Minibinder designs against pyridoxamine 5'-phosphate oxidase

The target is pyridoxamine 5'-phosphate oxidase from Bacillaceae.

Target sequence: MSKKQNKLSPELVQFLQGERIVSLITQDEEQQPHLSTVSWLLADKNGGSVRIAVGHKAGSVKNIQSNPKIILGVIGSGSSYSICGSATVSEVIHGTMKYRVIDVTVEEVKENIFYGGKVVQNTAFVKTYNAELAEKLDQEVYGLLKRELEHSFR

Starting binder sequence: RREELEELIEELAAEYGSEIAYDILQILFRDYFNDDFNGDLGGYDSVDEIEEDFKFAYDELYN

Backbone model:
């Protein structure tokens, strides 16, 4: 029996506790879909939300401000998942660079791998810029994502 | 706009060195859509905004 999931499973929550390669699908003002790759993600432990950090001028920010419906495409944790939700965007946050946090409220999770398919290895990636810089930014961003943000996402 | 961005990139590389300039620029453009690169500033409204963010990041990293 297929069961609708409105929260992330514990396995997906654990998978999204650190940096992963994840597709973010947004729509612009003309309802055209845009796909981008995000990596700075942190799932809430109850599976109800996912926070994502992006640069403050990211095109996904403009799209979400005009249309809050999004999909996260996750290939990993044994399968392929579509995480459908509604998102809000924080005010600009100043750190090493200027960030915004996208806060996704999870509304539906679909496993969408084809029958007979199984993901046997999680994706891996490297940053092509300086490794010490990458580590500094990653530590800063995950510190930011773990904080409770005061004053609304809009 | 492409020409202005190329000029800015050359100026930043000359002033700060290619390695530092390209590292910071990769970070600033990390989350932008790549399909409109030739005529688009990747979400920025002007090259002045890109230069401002570059200098902000440089100061945070190296000062």
């Amino acid at each position: 029996m297929s069961k609708k999931q409105n929260k992330l499973s514990p396995e997906l929550v654990q998978f999204l506790q650190g940096e992963r390669i994840v597709s973010l699908i947004t729509q612009d003002e003309e309802q055209q879909p845009h796909l981008s790759t995000v990596s700075w993600l942190l799932a809430d432990k109850n599976g109800g939300s996912v926070r994502i950090a992006v640069g403050h001028k990211a095109g996904s920010v403009k799209n979400i401000q005009s249309n809050p419906k999004i999909i996260l495409g996750v290939i990993g944790s044994g399968s392929s998942y579509s995480i459908c939700g509604s998102a809000t965007v924080s005010e600009v946050i100043h750190g090493t660079m200027k960030y915004r946090v996208i806060d996704v409220t999870v509304e539906e999770v679909k496993e969408n791998i084809f029958y007979g398919g199984k993901v046997v290895q999680n994706t891996a990636f490297v940053k092509t810029y300086n490794a010490e810089l990458a580590e500094k930014l990653d530590q800063e961003v995950y510190g930011l994502l773990k904080r409770e943000l005061e004053h609304s996402f809009r | 706009r492409r020409e202005e961005l190329e000029e800015l990139i050359e100026e930043l590389a000359a002033e700060y060195g290619s390695e530092i300039a390209y590292d910071i620029l990769q970070i600033l453009f990390r989350d932008y859509f790549n399909d409109d690169f030739n005529g688009d500033l990747g979400g920025y409204d002007s090259v002045d905004e890109i230069e401002e963010d570059f200098k902000f990041a440089y100061d945070e990293l190296y000062n």

All structures and binding effects described here are predicted by computation, and none has been measured.

1. Arg30Pro with Leu61Phe comes out far behind the starting binder, the initial reference, in the prediction. The binder's loop residue Arg30 forms a salt bridge with target Glu19, hydrogen-bonds to Ser39 and rests against Trp40. Proline cannot supply those polar contacts and restricts the backbone, which may explain the loss. The edited binder cannot be placed reliably, however, so neither new side chain can be assessed.

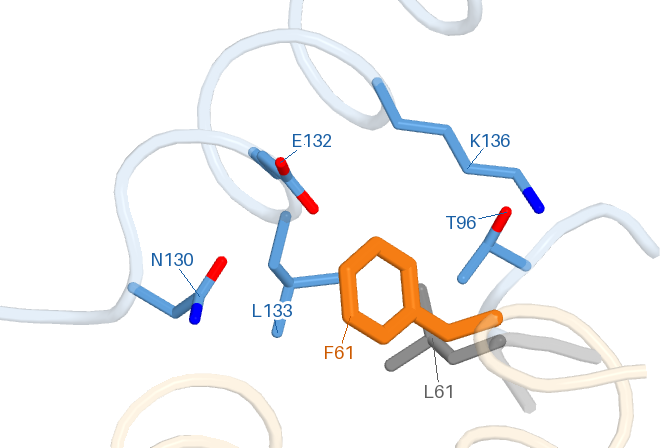
Leu61Phe beside target Thr96, Leu133 and Lys136, with the old side chain gray, the new one orange and target residues blue. In every panel, a dashed line is a polar contact in that particular model; the text follows the consensus of the predictions, so the two can differ.

2. Ile27Val with Tyr32Glu is expected to help, and this design becomes the reference. In helix 2, the smaller valine keeps isoleucine's contacts with a hydrophobic target patch of Met97, Tyr129, Leu133 and Leu137. In the loop, Glu32 only grazes target Lys57 and Ala58, where tyrosine packed. A negative charge near that lysine may be useful, but neither edit is tested alone.

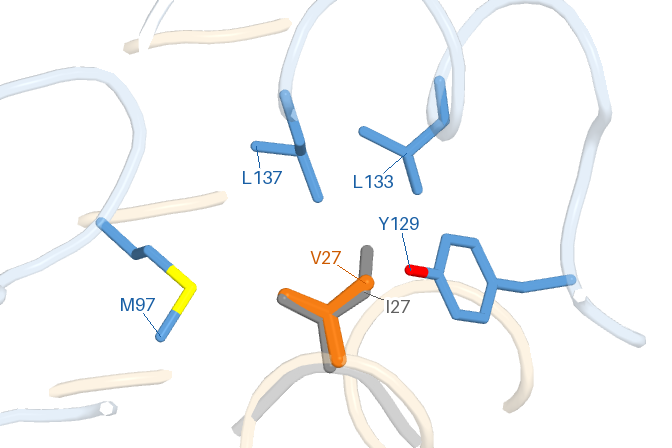
Ile27Val among target Met97, Tyr129, Leu133 and Leu137.

3. Glu32Val with Glu60Ile leaves the prediction about level, so the reference stays. Val32 lies against target Lys57, and Ile60 in helix 3 meets target Thr96 as glutamate did. Binder Phe56 loses its packing with target Met97 and Lys98, possibly offsetting any gain.

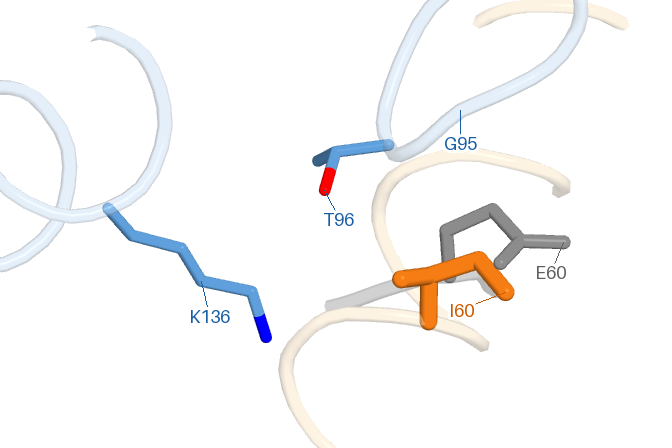
Glu60Ile with target Gly95, Thr96 and Lys136.

4. Glu49Ile with Glu60Ser is expected to make little difference and is not kept. Position 49 in helix 3 gives up its salt bridge to target Lys57, while Ser60 adds a hydrogen bond to the backbone of target Thr96. Either the changes cancel or neither contact matters much.

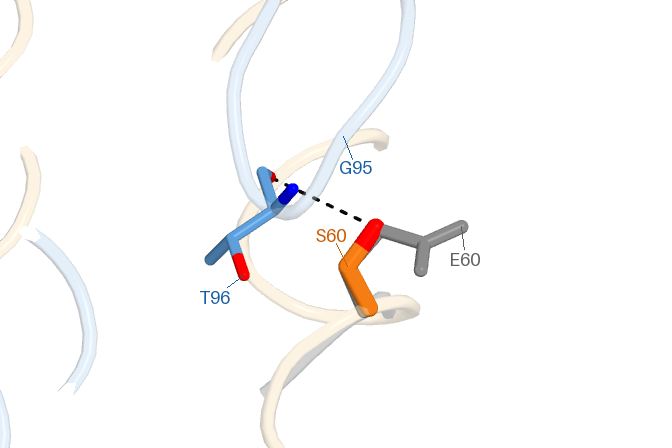
Glu60Ser next to target Gly95 and Thr96.

5. Asp31Ile with Phe33Val is predicted to destabilize the complex, and both loop edits are dropped. Ile31 touches target Gly55 but loses aspartate's hydrogen bond to that backbone and its contact with Val54. Val33 trades packing against target His34, Leu35, Ser36 and Gly59 for a backbone hydrogen bond with Thr37. The missing Gly55 bond is one plausible cause.

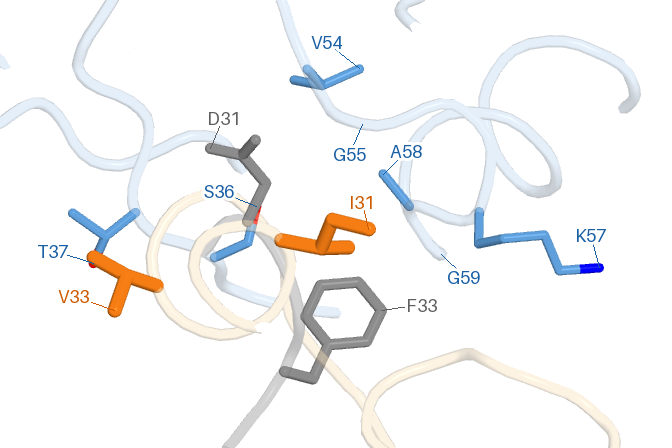
Asp31Ile and Phe33Val with target Ser36, Thr37, Val54 and Gly55.

6. Gln26Thr with Asn38Asp comes out about even in the prediction, leaving the reference in place. The shorter Thr26 in helix 2 still reaches target Tyr129 but no longer hydrogen-bonds to Thr128. Binder Tyr22 picks up a bond to that threonine, which may compensate. Loop position 38 has no lasting target contact in either form.

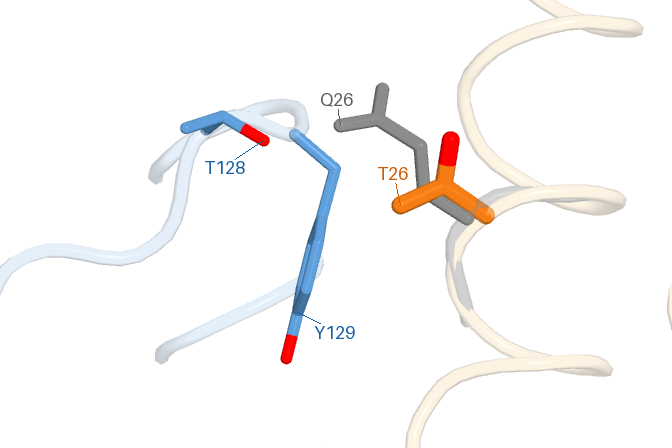
Gln26Thr beside target Thr128 and Tyr129.

7. Arg30Trp with Phe37Leu is expected to hurt and is set aside. Trp30 keeps a hydrogen bond to target Ser39 and reaches Phe125, but loses the Glu19 salt bridge and the packing with Trp40 and Tyr129. Binder Asp31 also loses its bond to target Gly55, while loop residue 37 still touches target His34. Together with design 1, this suggests that position 30 needs arginine's charge and reach.

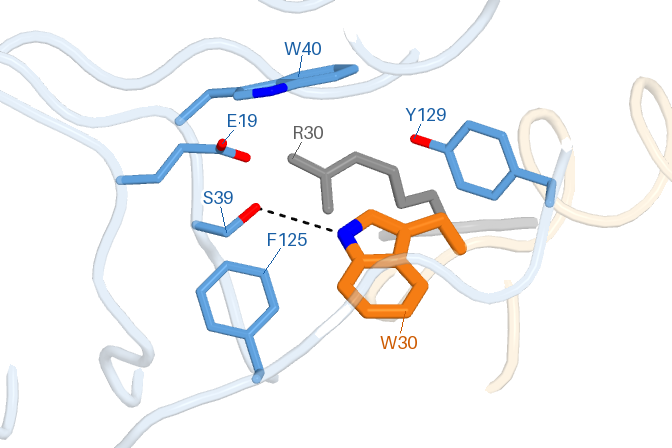
Arg30Trp among target Glu19, Ser39, Trp40, Phe125 and Tyr129.

8. Gly43Phe with Glu60Thr falls behind in the prediction, and the reference stands. Phe43 adds packing against target His34, Ala58 and Gly59, and Thr60 stays on target Thr96. The added contacts do not explain the result. Since other changes at position 60 appear tolerated, the loop may depend on glycine's backbone freedom.

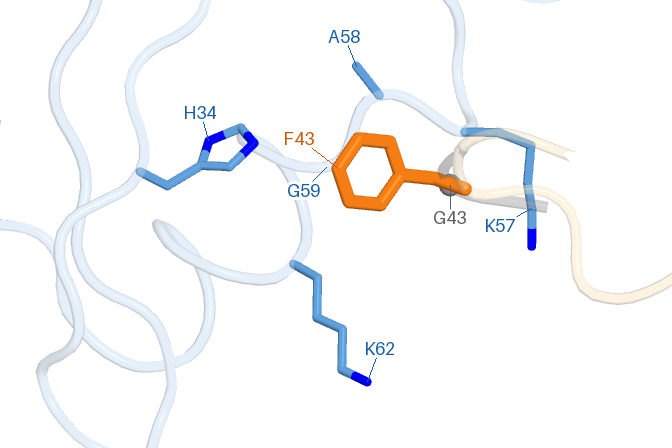
Gly43Phe near target His34, Ala58 and Gly59.

9. Phe37Tyr with Asp53Glu is predicted to destabilize the complex and is not carried forward. Tyr37 still meets target His34. Glu53 in helix 3 keeps the hydrogen bond to target His56 and the salt bridge to Lys98, and now packs against both. Binder Phe33 loses most of its packing, so the larger side chains may shift the fit, but the contacts offer no clear cause.

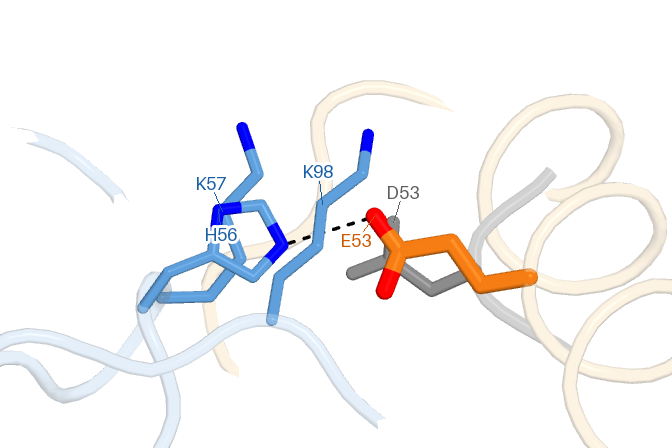
Asp53Glu with target His56, Lys57 and Lys98.

10. Asp23Tyr with Gln26Tyr is expected to hurt greatly, and the design is dropped. In the reference, these helix 2 residues flank target Tyr129, with Asp23 hydrogen-bonding to the target's Asn130 backbone and Gln26 to its Thr128. Two bulky rings probably cannot reproduce that close polar fit, although no dependable bound structure emerges to confirm it.

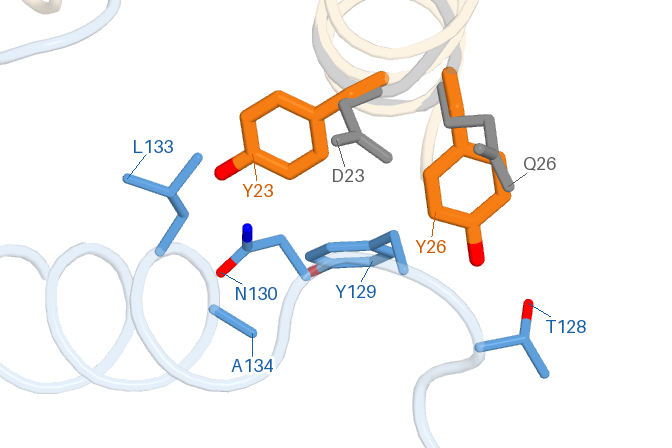
Asp23Tyr and Gln26Tyr alongside target Thr128, Tyr129 and Asn130.

11. Phe33His with Asp45Ser is predicted to be roughly neutral, so the reference is unchanged. His33 gives up phenylalanine's packing and only brushes target Lys57 and Ala58. Ser45, also in the loop, loses the salt bridges to target Lys57 and Lys62. Both sets of contacts therefore seem dispensable, which points toward Asp31Ile as the costlier edit in design 5.

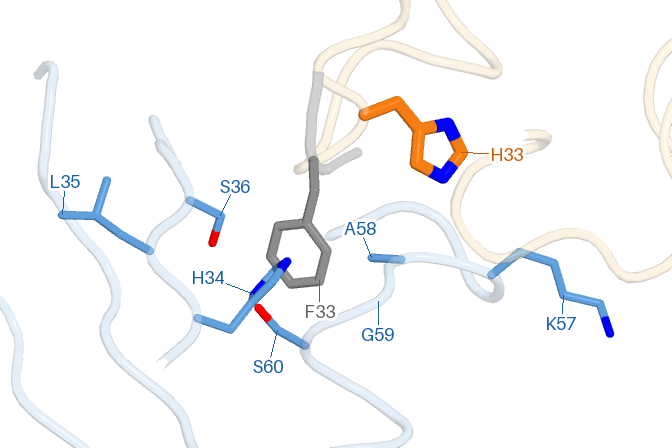
Phe33His with target His34, Leu35, Ser36, Lys57 and Ala58.

12. Asp23Glu with Glu52Lys comes out behind in the prediction and is discarded. Glu23 has the same charge but is one carbon longer, and it loses both the hydrogen bond to the target's Asn130 backbone and the contact with Tyr129. Length may thus matter here. Position 52 in helix 3 only skims target Lys98 before and after, though repulsion between the lysines could contribute.

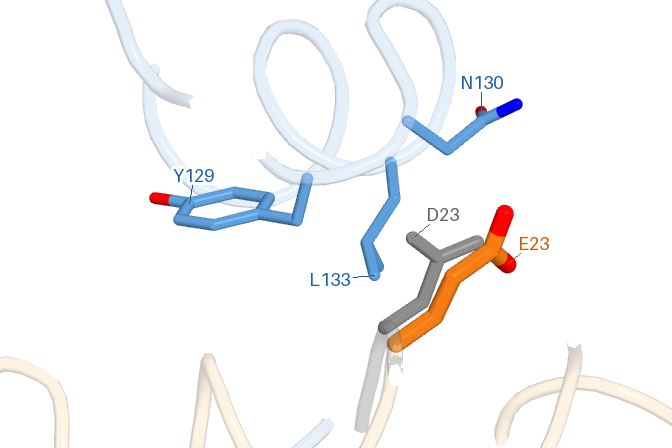
Asp23Glu near target Tyr129, Asn130 and Leu133.

13. Glu32Asp with Ala57Val is predicted to stabilize the complex, and both edits enter the reference. The shorter Asp32 settles against target Ala58 and hydrogen-bonds to the Gly59 backbone, where glutamate made only glancing contact. In helix 3, Val57 extends nonpolar surface onto target Met97. Either or both could account for the gain, which comes despite binder Phe33 losing most of its packing.

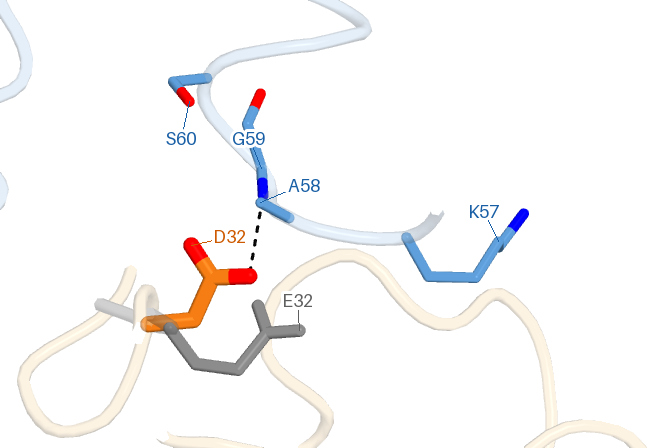
Glu32Asp beside target Lys57, Ala58, Gly59 and Ser60.

14. Val27Ile with Asp45Glu produces no clear change in the prediction and is not kept. Ile27 touches the same four target residues as valine, suggesting that the patch accepts either. Glu45 loses the salt bridges to target Lys57 and Lys62, again without evident cost, perhaps because water competes well for such charges.

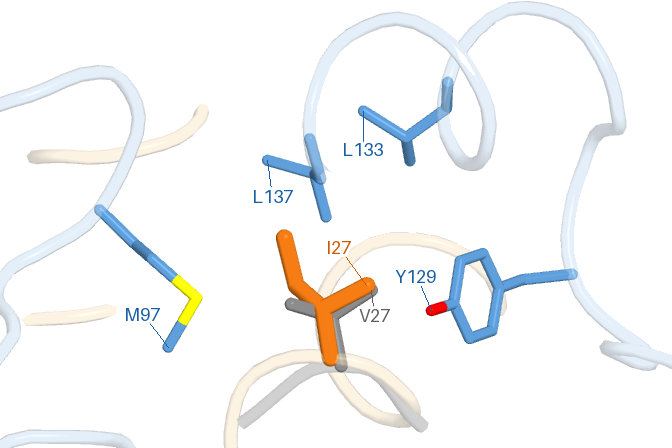
Val27Ile with target Met97, Tyr129, Leu133 and Leu137.

15. Phe56Tyr with Leu61Phe comes out ahead in the prediction and becomes the reference. Both sit in helix 3. Tyr56 retains the ring's packing with target His94, Met97 and Lys98 and adds a hydrogen bond to the Gly95 backbone, presumably through its hydroxyl. Phe61 keeps target Leu133 and Lys136 and exchanges Thr96 for Glu132. The credit cannot be divided, but the result suggests that Arg30Pro drove the loss in design 1.

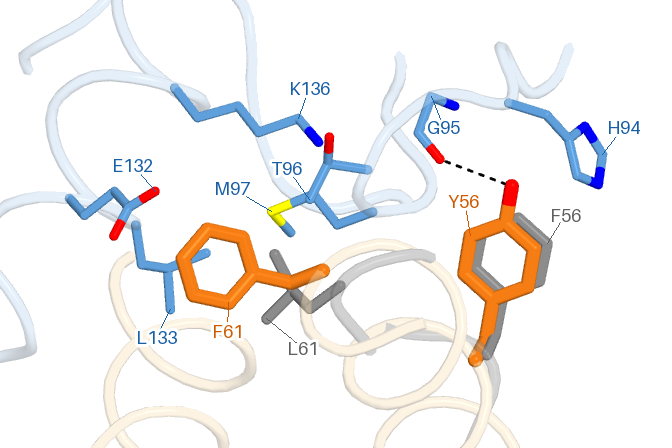
Phe56Tyr and Leu61Phe with target His94, Gly95, Met97, Glu132, Leu133 and Lys136.

16. Asp23Ile with Tyr44Gln is predicted to destabilize the complex severely, so the reference holds. Ile23 still touches target Asn130, but its nonpolar side chain cannot hydrogen-bond to that backbone, and the Tyr129 contact disappears. In the loop, Gln44 loses tyrosine's packing against target Lys57. Salt bridges from binder Asp45 to target Lys62 and from binder Asp53 to target Lys98 also vanish, so several losses may add up.

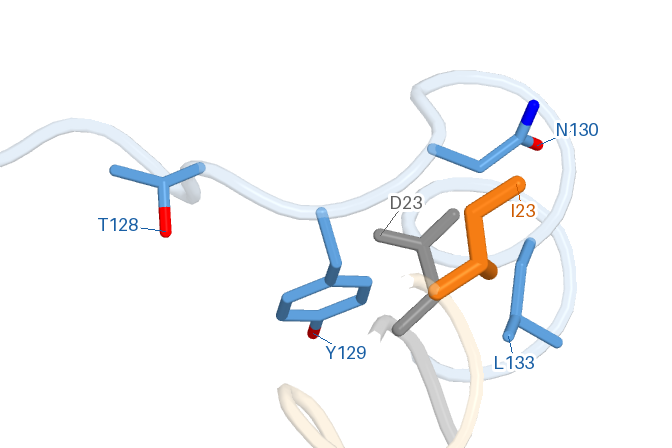
Asp23Ile beside target Thr128, Tyr129, Asn130 and Leu133.

Design 15 is the best overall and comes out far ahead of the starting binder in the prediction, with a confidently modelled interface. It carries Ile27Val, Tyr32Asp, Phe56Tyr, Ala57Val and Leu61Phe.

Final binder sequence: RREELEELIEELAAEYGSEIAYDILQVLFRDDFNDDFNGDLGGYDSVDEIEEDFKYVYDEFYN

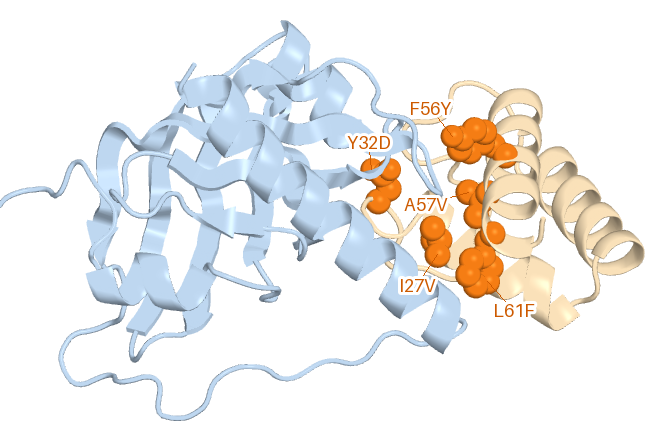
The final complex, with the target pale blue, the binder pale orange and side chains that differ from the start as orange spheres.

The predictions favor a binder that surrounds a hydrophobic contact with closely fitted polar groups, although paired edits make each position's role an inference. On the nonpolar side, they favor valine or isoleucine at 27, valine at 57 and phenylalanine at 61, together covering target Met97, Tyr129, Leu133 and Leu137. Tyrosine at 56 adds packing and a bond to the target's Gly95 backbone. Short aspartates suit positions 23, 31 and 32, which bond to the target backbone at Asn130, Gly55 and Gly59, and position 53, which faces target His56 and Lys98. Arginine is preferred at 30, opposite target Glu19, Ser39 and Trp40.

Binder positions 33, 45, 49 and 60 appear more forgiving, even where a salt bridge is lost. The predictions argue against replacing binder Asp23, Arg30 or Asp31 and, less certainly, against lengthening Asp53, adding bulk at Gly43 or removing the ring of Tyr44.